Client: The target is a RidA family protein from Paraburkholderia: MSFQRIDTPTQSNFPISNAVRAGKHIYTSQVPRDLTTGLILSDADMTTQARQAFSNLRTALEAAGGTLSDVVQLTIYLTDPDDFAAMNEVYGELFEYPYPNRATVVVKALLVPGMHIELVAQAVIEG

The starting minibinder is: SDDERQLQALIEEYYRVQAAATQYLIEYLKTGSKEALAQVERLRARYADLFERIMRKVEEMAQ

Folding the sequences together gives this model.
């Protein structure tokens, strides 16, 4: 097999892995999911959603044996340009030099109403 | 147990309502239907209420 599923605290009922490892490369996407219940914080404000999404990213990387500093590329999907400042403040609390490659994109919608952020990340973890 | 059965029922309803809300969101994005958008908002409020009930149930079961 060309990749392995990483066991993270939440499971999807869909045919989607929360995170996968291919050699030293980790591929993951994260949403603002409460890890106790598995439910998305679709009614929370942007700061809360961003903190949860980034916390979930950290948790997935820790399950893979790494940390946020192992992220090499991060794409941040937002549904509202007014959320950029709040998201970016959370990002700045969590990432430090050397920073990952990053794209931030405002999209028409994310397909869970009320969800304002989704992360797609690639990490390299030396195993 | 009855608590686990009740919790599972709430979680199943949450996902059912959320899936329905997503279908109306897709319809709204395709058509601009104001009726579809109204359904998105109604169903979003419904699963937000279910979220709160689930969180309360989980806390009660942890005591």
């Amino acid at each position: 097999m060309s990749f392995q599923r990483i066991d993270t605290p939440t499971q999807s009922n869909f045919p989607i892995s929360n995170a996968v490892r291919a050699g030293k490369h980790i591929y993951t996407s994260q949403v603002p999911r409460d890890l106790t219940t598995g439910l998305i914080l679709s009614d929370a404000d942007m700061t809360t959603q961003a903190r949860q999404a980034f916390s979930n990213l950290r948790t997935a990387l820790e399950a893979a044996g790494g940390t946020l500093s192992d992220v090499v590329q991060l794409t941040i999907y937002l549904t509202d340009p007014d959320d950029f400042a709040a998201m970016n403040e959370v990002y700045g609390e969590l990432f430090e030099y050397p920073y990952p490659n990053r794209a931030t994109v405002v999209v028409k919608a994310l397909l869970v109403p009320g969800m304002h952020i989704e992360l797609v990340a690639q990490a390299v973890i030396e195993g | 147990s009855d608590d686990e059965r009740q919790l599972q029922a709430l979680i199943e309803e949450y996902y059912r309502v959320q899936a329905a809300a997503t279908q109306y969101l897709i319809e709204y994005l395709k058509t601009g239907s104001k009726e579809a958008l109204a359904q998105v908002e109604r169903l979003r409020a419904r699963y937000a209420d279910l979220f709160e009930r689930i969180m309360r149930k989980v806390e009660e079961m942890a005591q």

How does it sit?

Consultant: Its two helices lie against target loops. On helix 1, Q18, T22, L25 and L29 cover the target's K108 to P113 stretch, while Y14 and Y15 meet target L39. On helix 2, V40, R44 and Y47 gather around target P113 and G114, and F51, I54 and M55 face target T37 to L41. All structures and binding effects here are model predictions, not experimental findings.

Client: Binder T22 rests on target L111 and hydrogen-bonds to its backbone, and M55 contacts target T37. What impact does T22I+M55A have on binding strength?

Consultant: Predicted strength increases, so this mutant becomes the parent, the best design so far, on which new mutations are made. I22 keeps the L111 contact, while A55 only grazes T37. Binder F51 reaches target D34, though Y14, Y15 and R44 also lose backbone hydrogen bonds. Isoleucine plausibly suits the greasy leucine, but either mutation could be responsible.

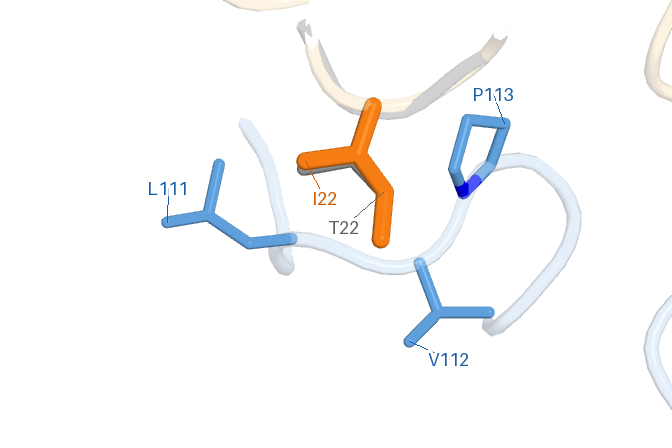
T22I beside target L111, V112 and P113, with the old side chain gray, the new one orange and the target blue. In every panel, a dashed line is a polar contact in that particular model; the text goes by what most predictions agree on, which may be fewer bonds.

Client: R44 now forms a salt bridge with target D43 and touches P113, and F51 lies against target D34, L39 and L41. Does R44I+F51Y improve, impair or maintain binding?

Consultant: It likely impairs it greatly. Y51 hydrogen-bonds to D34 and I44 retains P113, but the salt bridge goes, as do the contacts of binder I22 with L111 and V40 with P113. The new bond may not repay those losses.

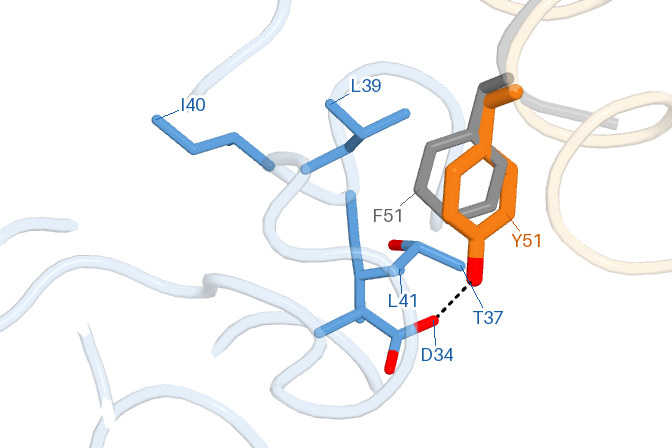
F51Y with target D34, T37 and L39 to L41.

Client: Y47 hydrogen-bonds to the backbone of target P113, and I54 sits on target T37 and L39. What affinity change is expected for Y47I+I54P?

Consultant: A large decrease, with no reliable pose. Isoleucine cannot replace tyrosine's hydroxyl, and proline tends to break helices, so either could be the cause.

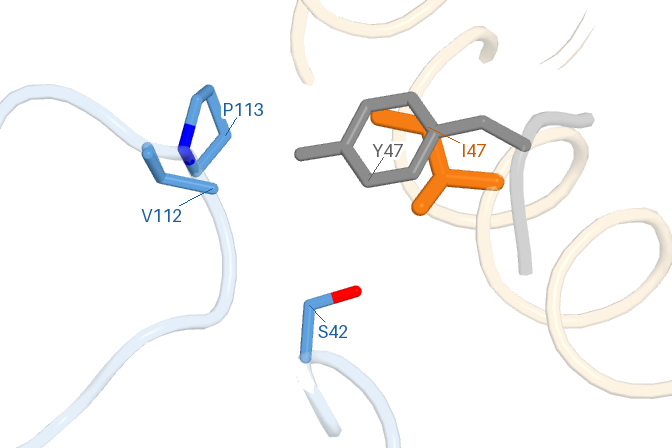
Y47I overlaid on the parent's pose, near target S42, V112 and P113.

Client: Q18 only brushes target V112, while F51 covers target D34, L39 and L41. Is binding enhanced by Q18P+F51M?

Consultant: No, it is predicted to be greatly diminished, and the binder's placement becomes uncertain. Proline may distort helix 1, while methionine gives up a flat, rigid ring.

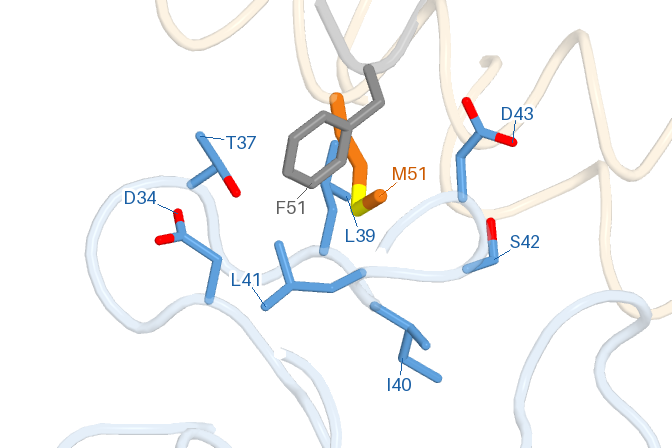
F51M overlaid on the parent's pose, near target D34, L39 and L41.

Client: E52 has no stable target contact, and I54 touches target T37 and L39. E52K+I54V: keep or toss?

Consultant: Keep; predicted binding improves, making this the parent. The smaller V54 holds both contacts, and K52 just reaches target D43, where a positive charge may be more welcome than a negative one. Binder F51 adds target I40, and Y14 regains its bond to that residue's backbone. The two mutations' contributions cannot be separated.

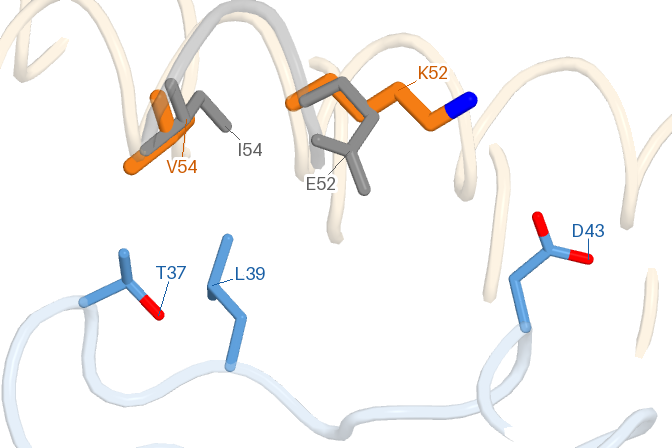
I54V and E52K with target T37, L39 and D43.

Client: I22 leans on target L111, and F51 now spans target D34, L39, I40 and L41. Does I22A+F51M gain or lose affinity?

Consultant: It loses a great deal of predicted affinity. A22 scarcely reaches L111 or P113, and M51 keeps only L39 and L41. Thinner packing on both helices probably outweighs new hydrogen bonds from binder Y15 and R44.

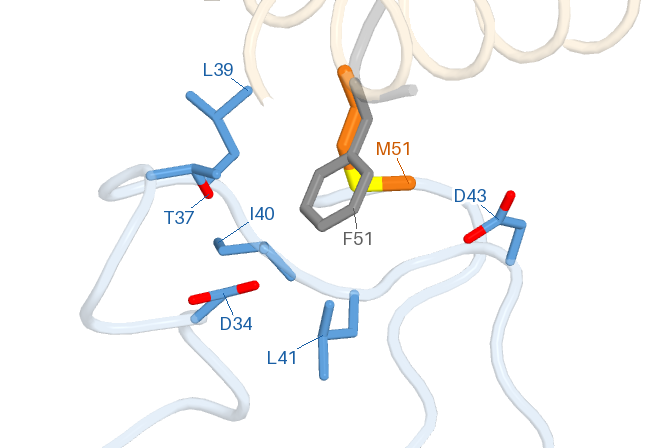
F51M amid target D34, T37, L39 to L41 and D43.

Client: Y14 contacts target L39 and bonds to the I40 backbone, and F51 covers that same loop. How does Y14T+F51M affect binding strength?

Consultant: Computed strength decreases. T14 and M51 each touch only L39, and binder Y47 loses its bond to target P113. Binder I11 and I22 pick up contacts, but apparently not enough to make up for the missing phenylalanine ring or the other losses.

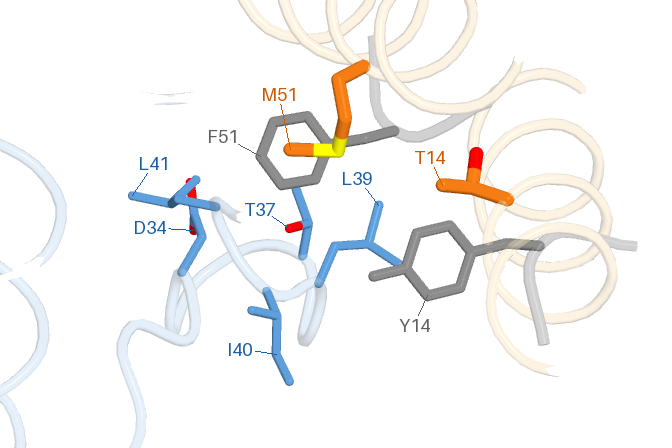
F51M and Y14T with target D34, T37 and L39 to L41.

Client: A21 grazes target P113, and L29 rests on target K108 and A109. Would you estimate that A21E+L29M improves, impairs or maintains binding?

Consultant: It likely impairs it severely, and no convincing pose emerges. Glutamate may crowd the proline with a charged group, and methionine may fit less snugly than leucine, though there are no contacts to confirm either idea.

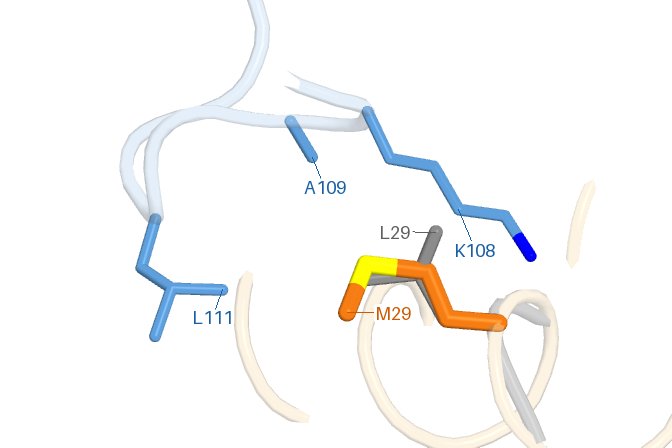
L29M overlaid on the parent's pose, beside target K108, A109 and L111.

Client: With A21 just reaching target P113 and I22 against target L111, what change is expected from A21Y+I22H?

Consultant: A steep drop in predicted affinity, without a dependable pose. Two neighboring rings may be too bulky here, and histidine is a more polar partner for leucine.

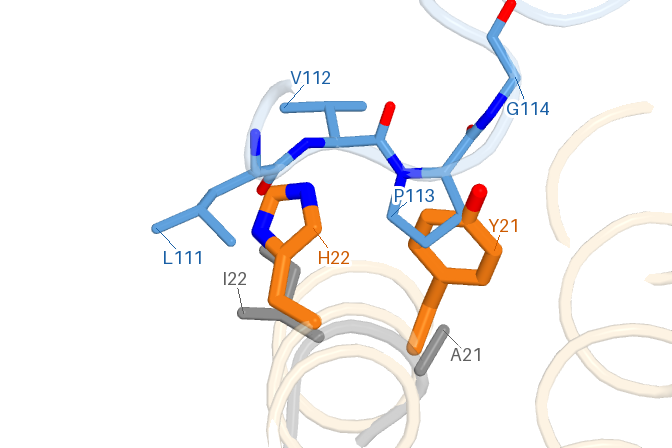
I22H and A21Y overlaid on the parent's pose, near target L111 to G114.

Client: Does A21M+L29P enhance binding? It replaces the light touch on target P113 and the leucine on target K108 and A109.

Consultant: No, modelled binding is much diminished, and the pose is unresolved. Proline could disrupt the end of helix 1. Position 21 may also lack room, although each larger residue there comes with a second mutation.

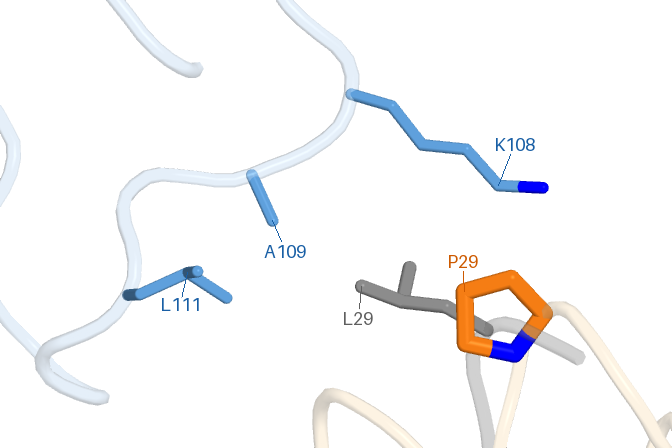
L29P overlaid on the parent's pose, beside target K108, A109 and L111.

Client: I26 makes slight contact with target L111, and F51 nestles among target D34 and L39 to L41. Keep or toss I26W+F51W?

Consultant: Toss; predicted binding worsens sharply, with no trustworthy placement. Tryptophan is the largest side chain, and one or both may overfill the space beside these loops.

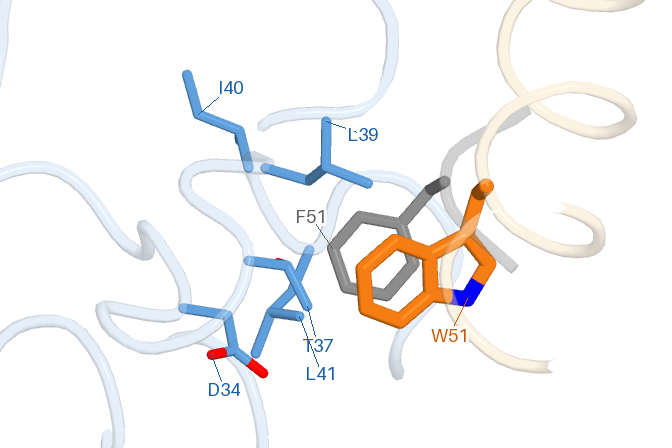
F51W with target D34, T37 and L39 to L41.

Client: In this parent, R44 lies along target P113 and G114, and F51 has its contacts with target D34 and L39 to L41. Does R44Y+F51Y gain or lose affinity?

Consultant: It is predicted to lose heavily. Yet Y44 keeps its packing and hydrogen-bonds to target D43 and the S42 backbone, while Y51 bonds to D34 and gives up only I40. The contacts don't explain so large a loss. Both F51Y mutants fare badly, so burying that hydroxyl may be costly, but both also replace R44.

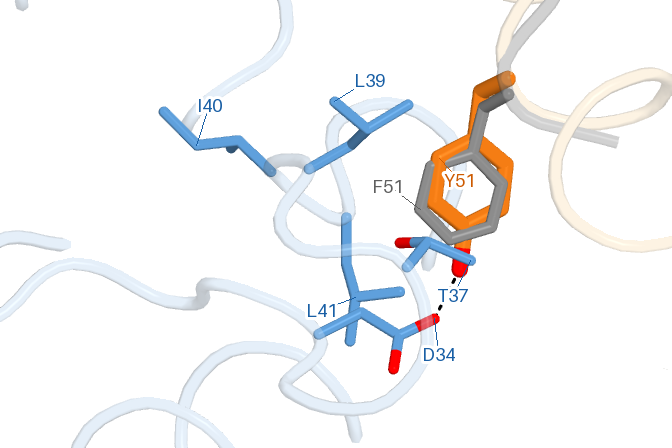
F51Y against target D34, T37 and L39 to L41.

Client: L29 meets target K108 and A109, and R44 meets target P113 and G114. What does L29F+R44Y do to binding strength?

Consultant: Predicted strength falls a long way, and no clear pose is found. Rigid rings may fit poorly where leucine and flexible arginine sit, though neither mutation can be blamed alone.

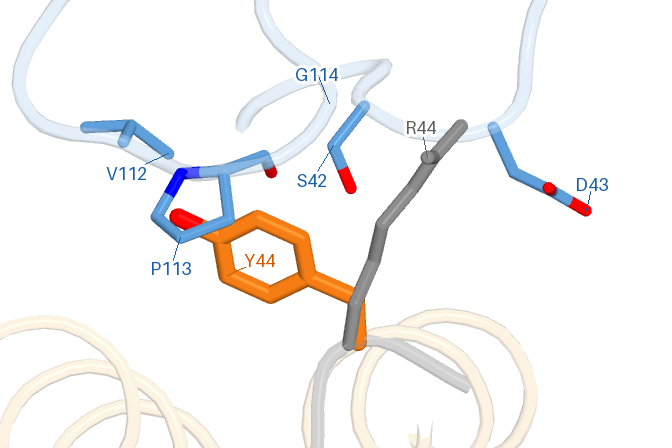
R44Y overlaid on the parent's pose, near target S42, D43 and V112 to G114.

Client: Y14 and Y15 both touch target L39, and Y14 also bonds to the backbone of target I40. Does Y14H+Y15N improve, impair or maintain binding?

Consultant: It likely improves it, and this mutant becomes the parent. H14 stays on L39 without the hydrogen bond, N15 hardly touches L39, and binder I22 adds target V112. Smaller side chains might let helix 1 settle differently, but the contacts offer little explanation. The bond to I40 appears dispensable, so its loss is a poor explanation for the Y14T+F51M result.

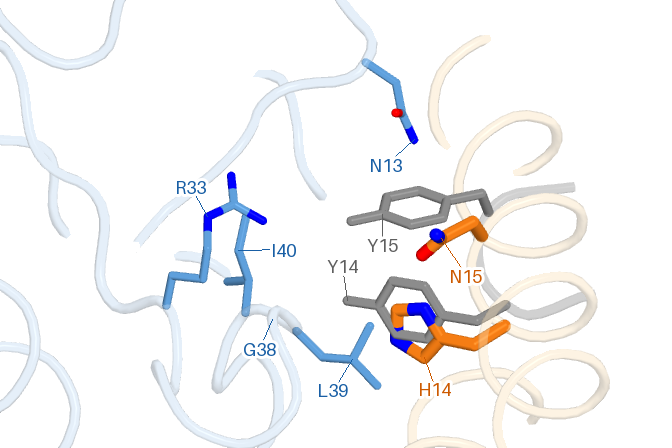
Y15N and Y14H with target N13, R33 and G38 to I40.

Client: D2 makes no lasting target contact, and V40 sits on target P113. What affinity change do you expect for D2R+V40M?

Consultant: None to speak of in the predictions, so the parent stays. R2 likewise has no steady partner, and M40 keeps P113. Binder Y47 gains packing on P113 while I22 loses target L111, changes that may offset each other.

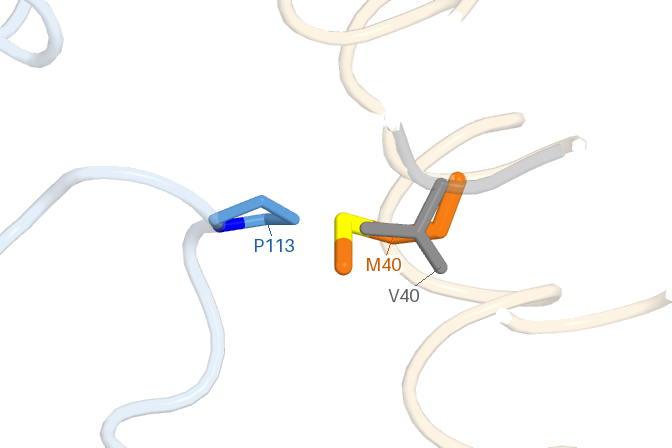
V40M beside target P113.

Client: L29 contacts target K108 and A109, and V40 contacts target P113. Is binding enhanced by L29I+V40I?

Consultant: No, predicted binding is diminished. I29 only skims K108, A109 and L111. Binder I40 keeps P113 and L25 gains A109, but R44 slips off P113. Isoleucine branches closer to the backbone than leucine, which may spoil the reach at position 29, though V40I could contribute too.

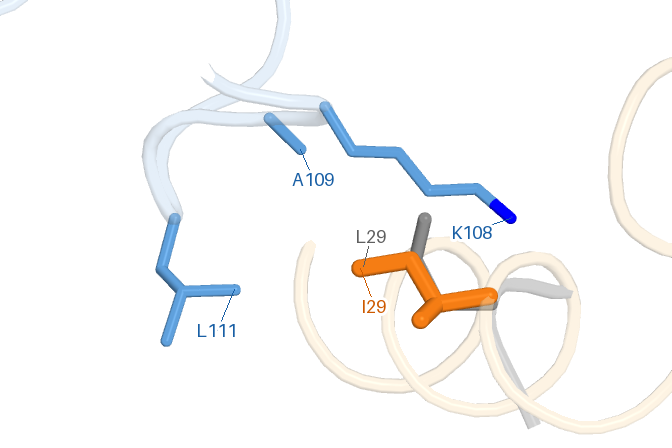
L29I beside target K108, A109 and L111.

Client: Which design is best overall, and what does this target want?

Consultant: The best carries Y14H+Y15N+T22I+E52K+I54V+M55A. It is predicted to bind far better than the start, with a confidently modelled interface. Its sequence is: SDDERQLQALIEEHNRVQAAAIQYLIEYLKTGSKEALAQVERLRARYADLFKRVARKVEEMAQ

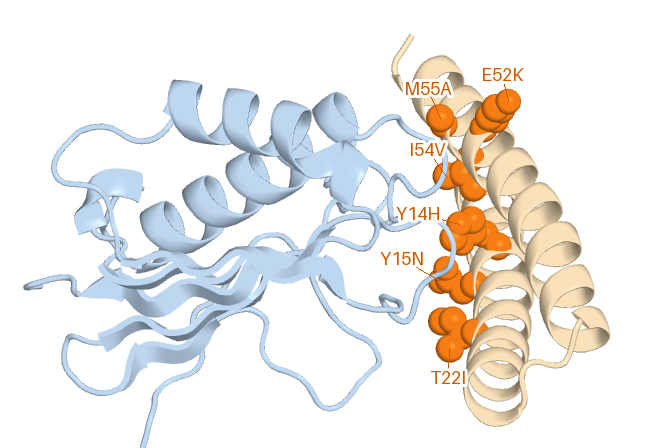
The final complex, with the target pale blue, the binder pale orange and side chains that differ from the start as orange spheres.

The predictions favor close, largely nonpolar packing on two target patches. On the K108 to G114 loop, they favor binder isoleucine at 22 against L111 and V112, leucine at 25 against L111 and P113, and leucine at 29 against K108 and A109. Around target P113, they favor a small residue at binder position 21, valine or methionine at 40, arginine at 44, and tyrosine at 47 to bond with the backbone.

On the target's T37 to L41 patch, they favor phenylalanine at binder position 51, with valine at 54 and histidine at 14 also touching L39. Binder positions 15 and 55 can be smaller than at the start, and lysine suits 52, near target D43.

They disfavor helix prolines, added bulk at 21, and replacing L29, R44 or F51, even when that brings extra hydrogen bonds. Because every mutant pairs two mutations, each preference for a single position remains an inference.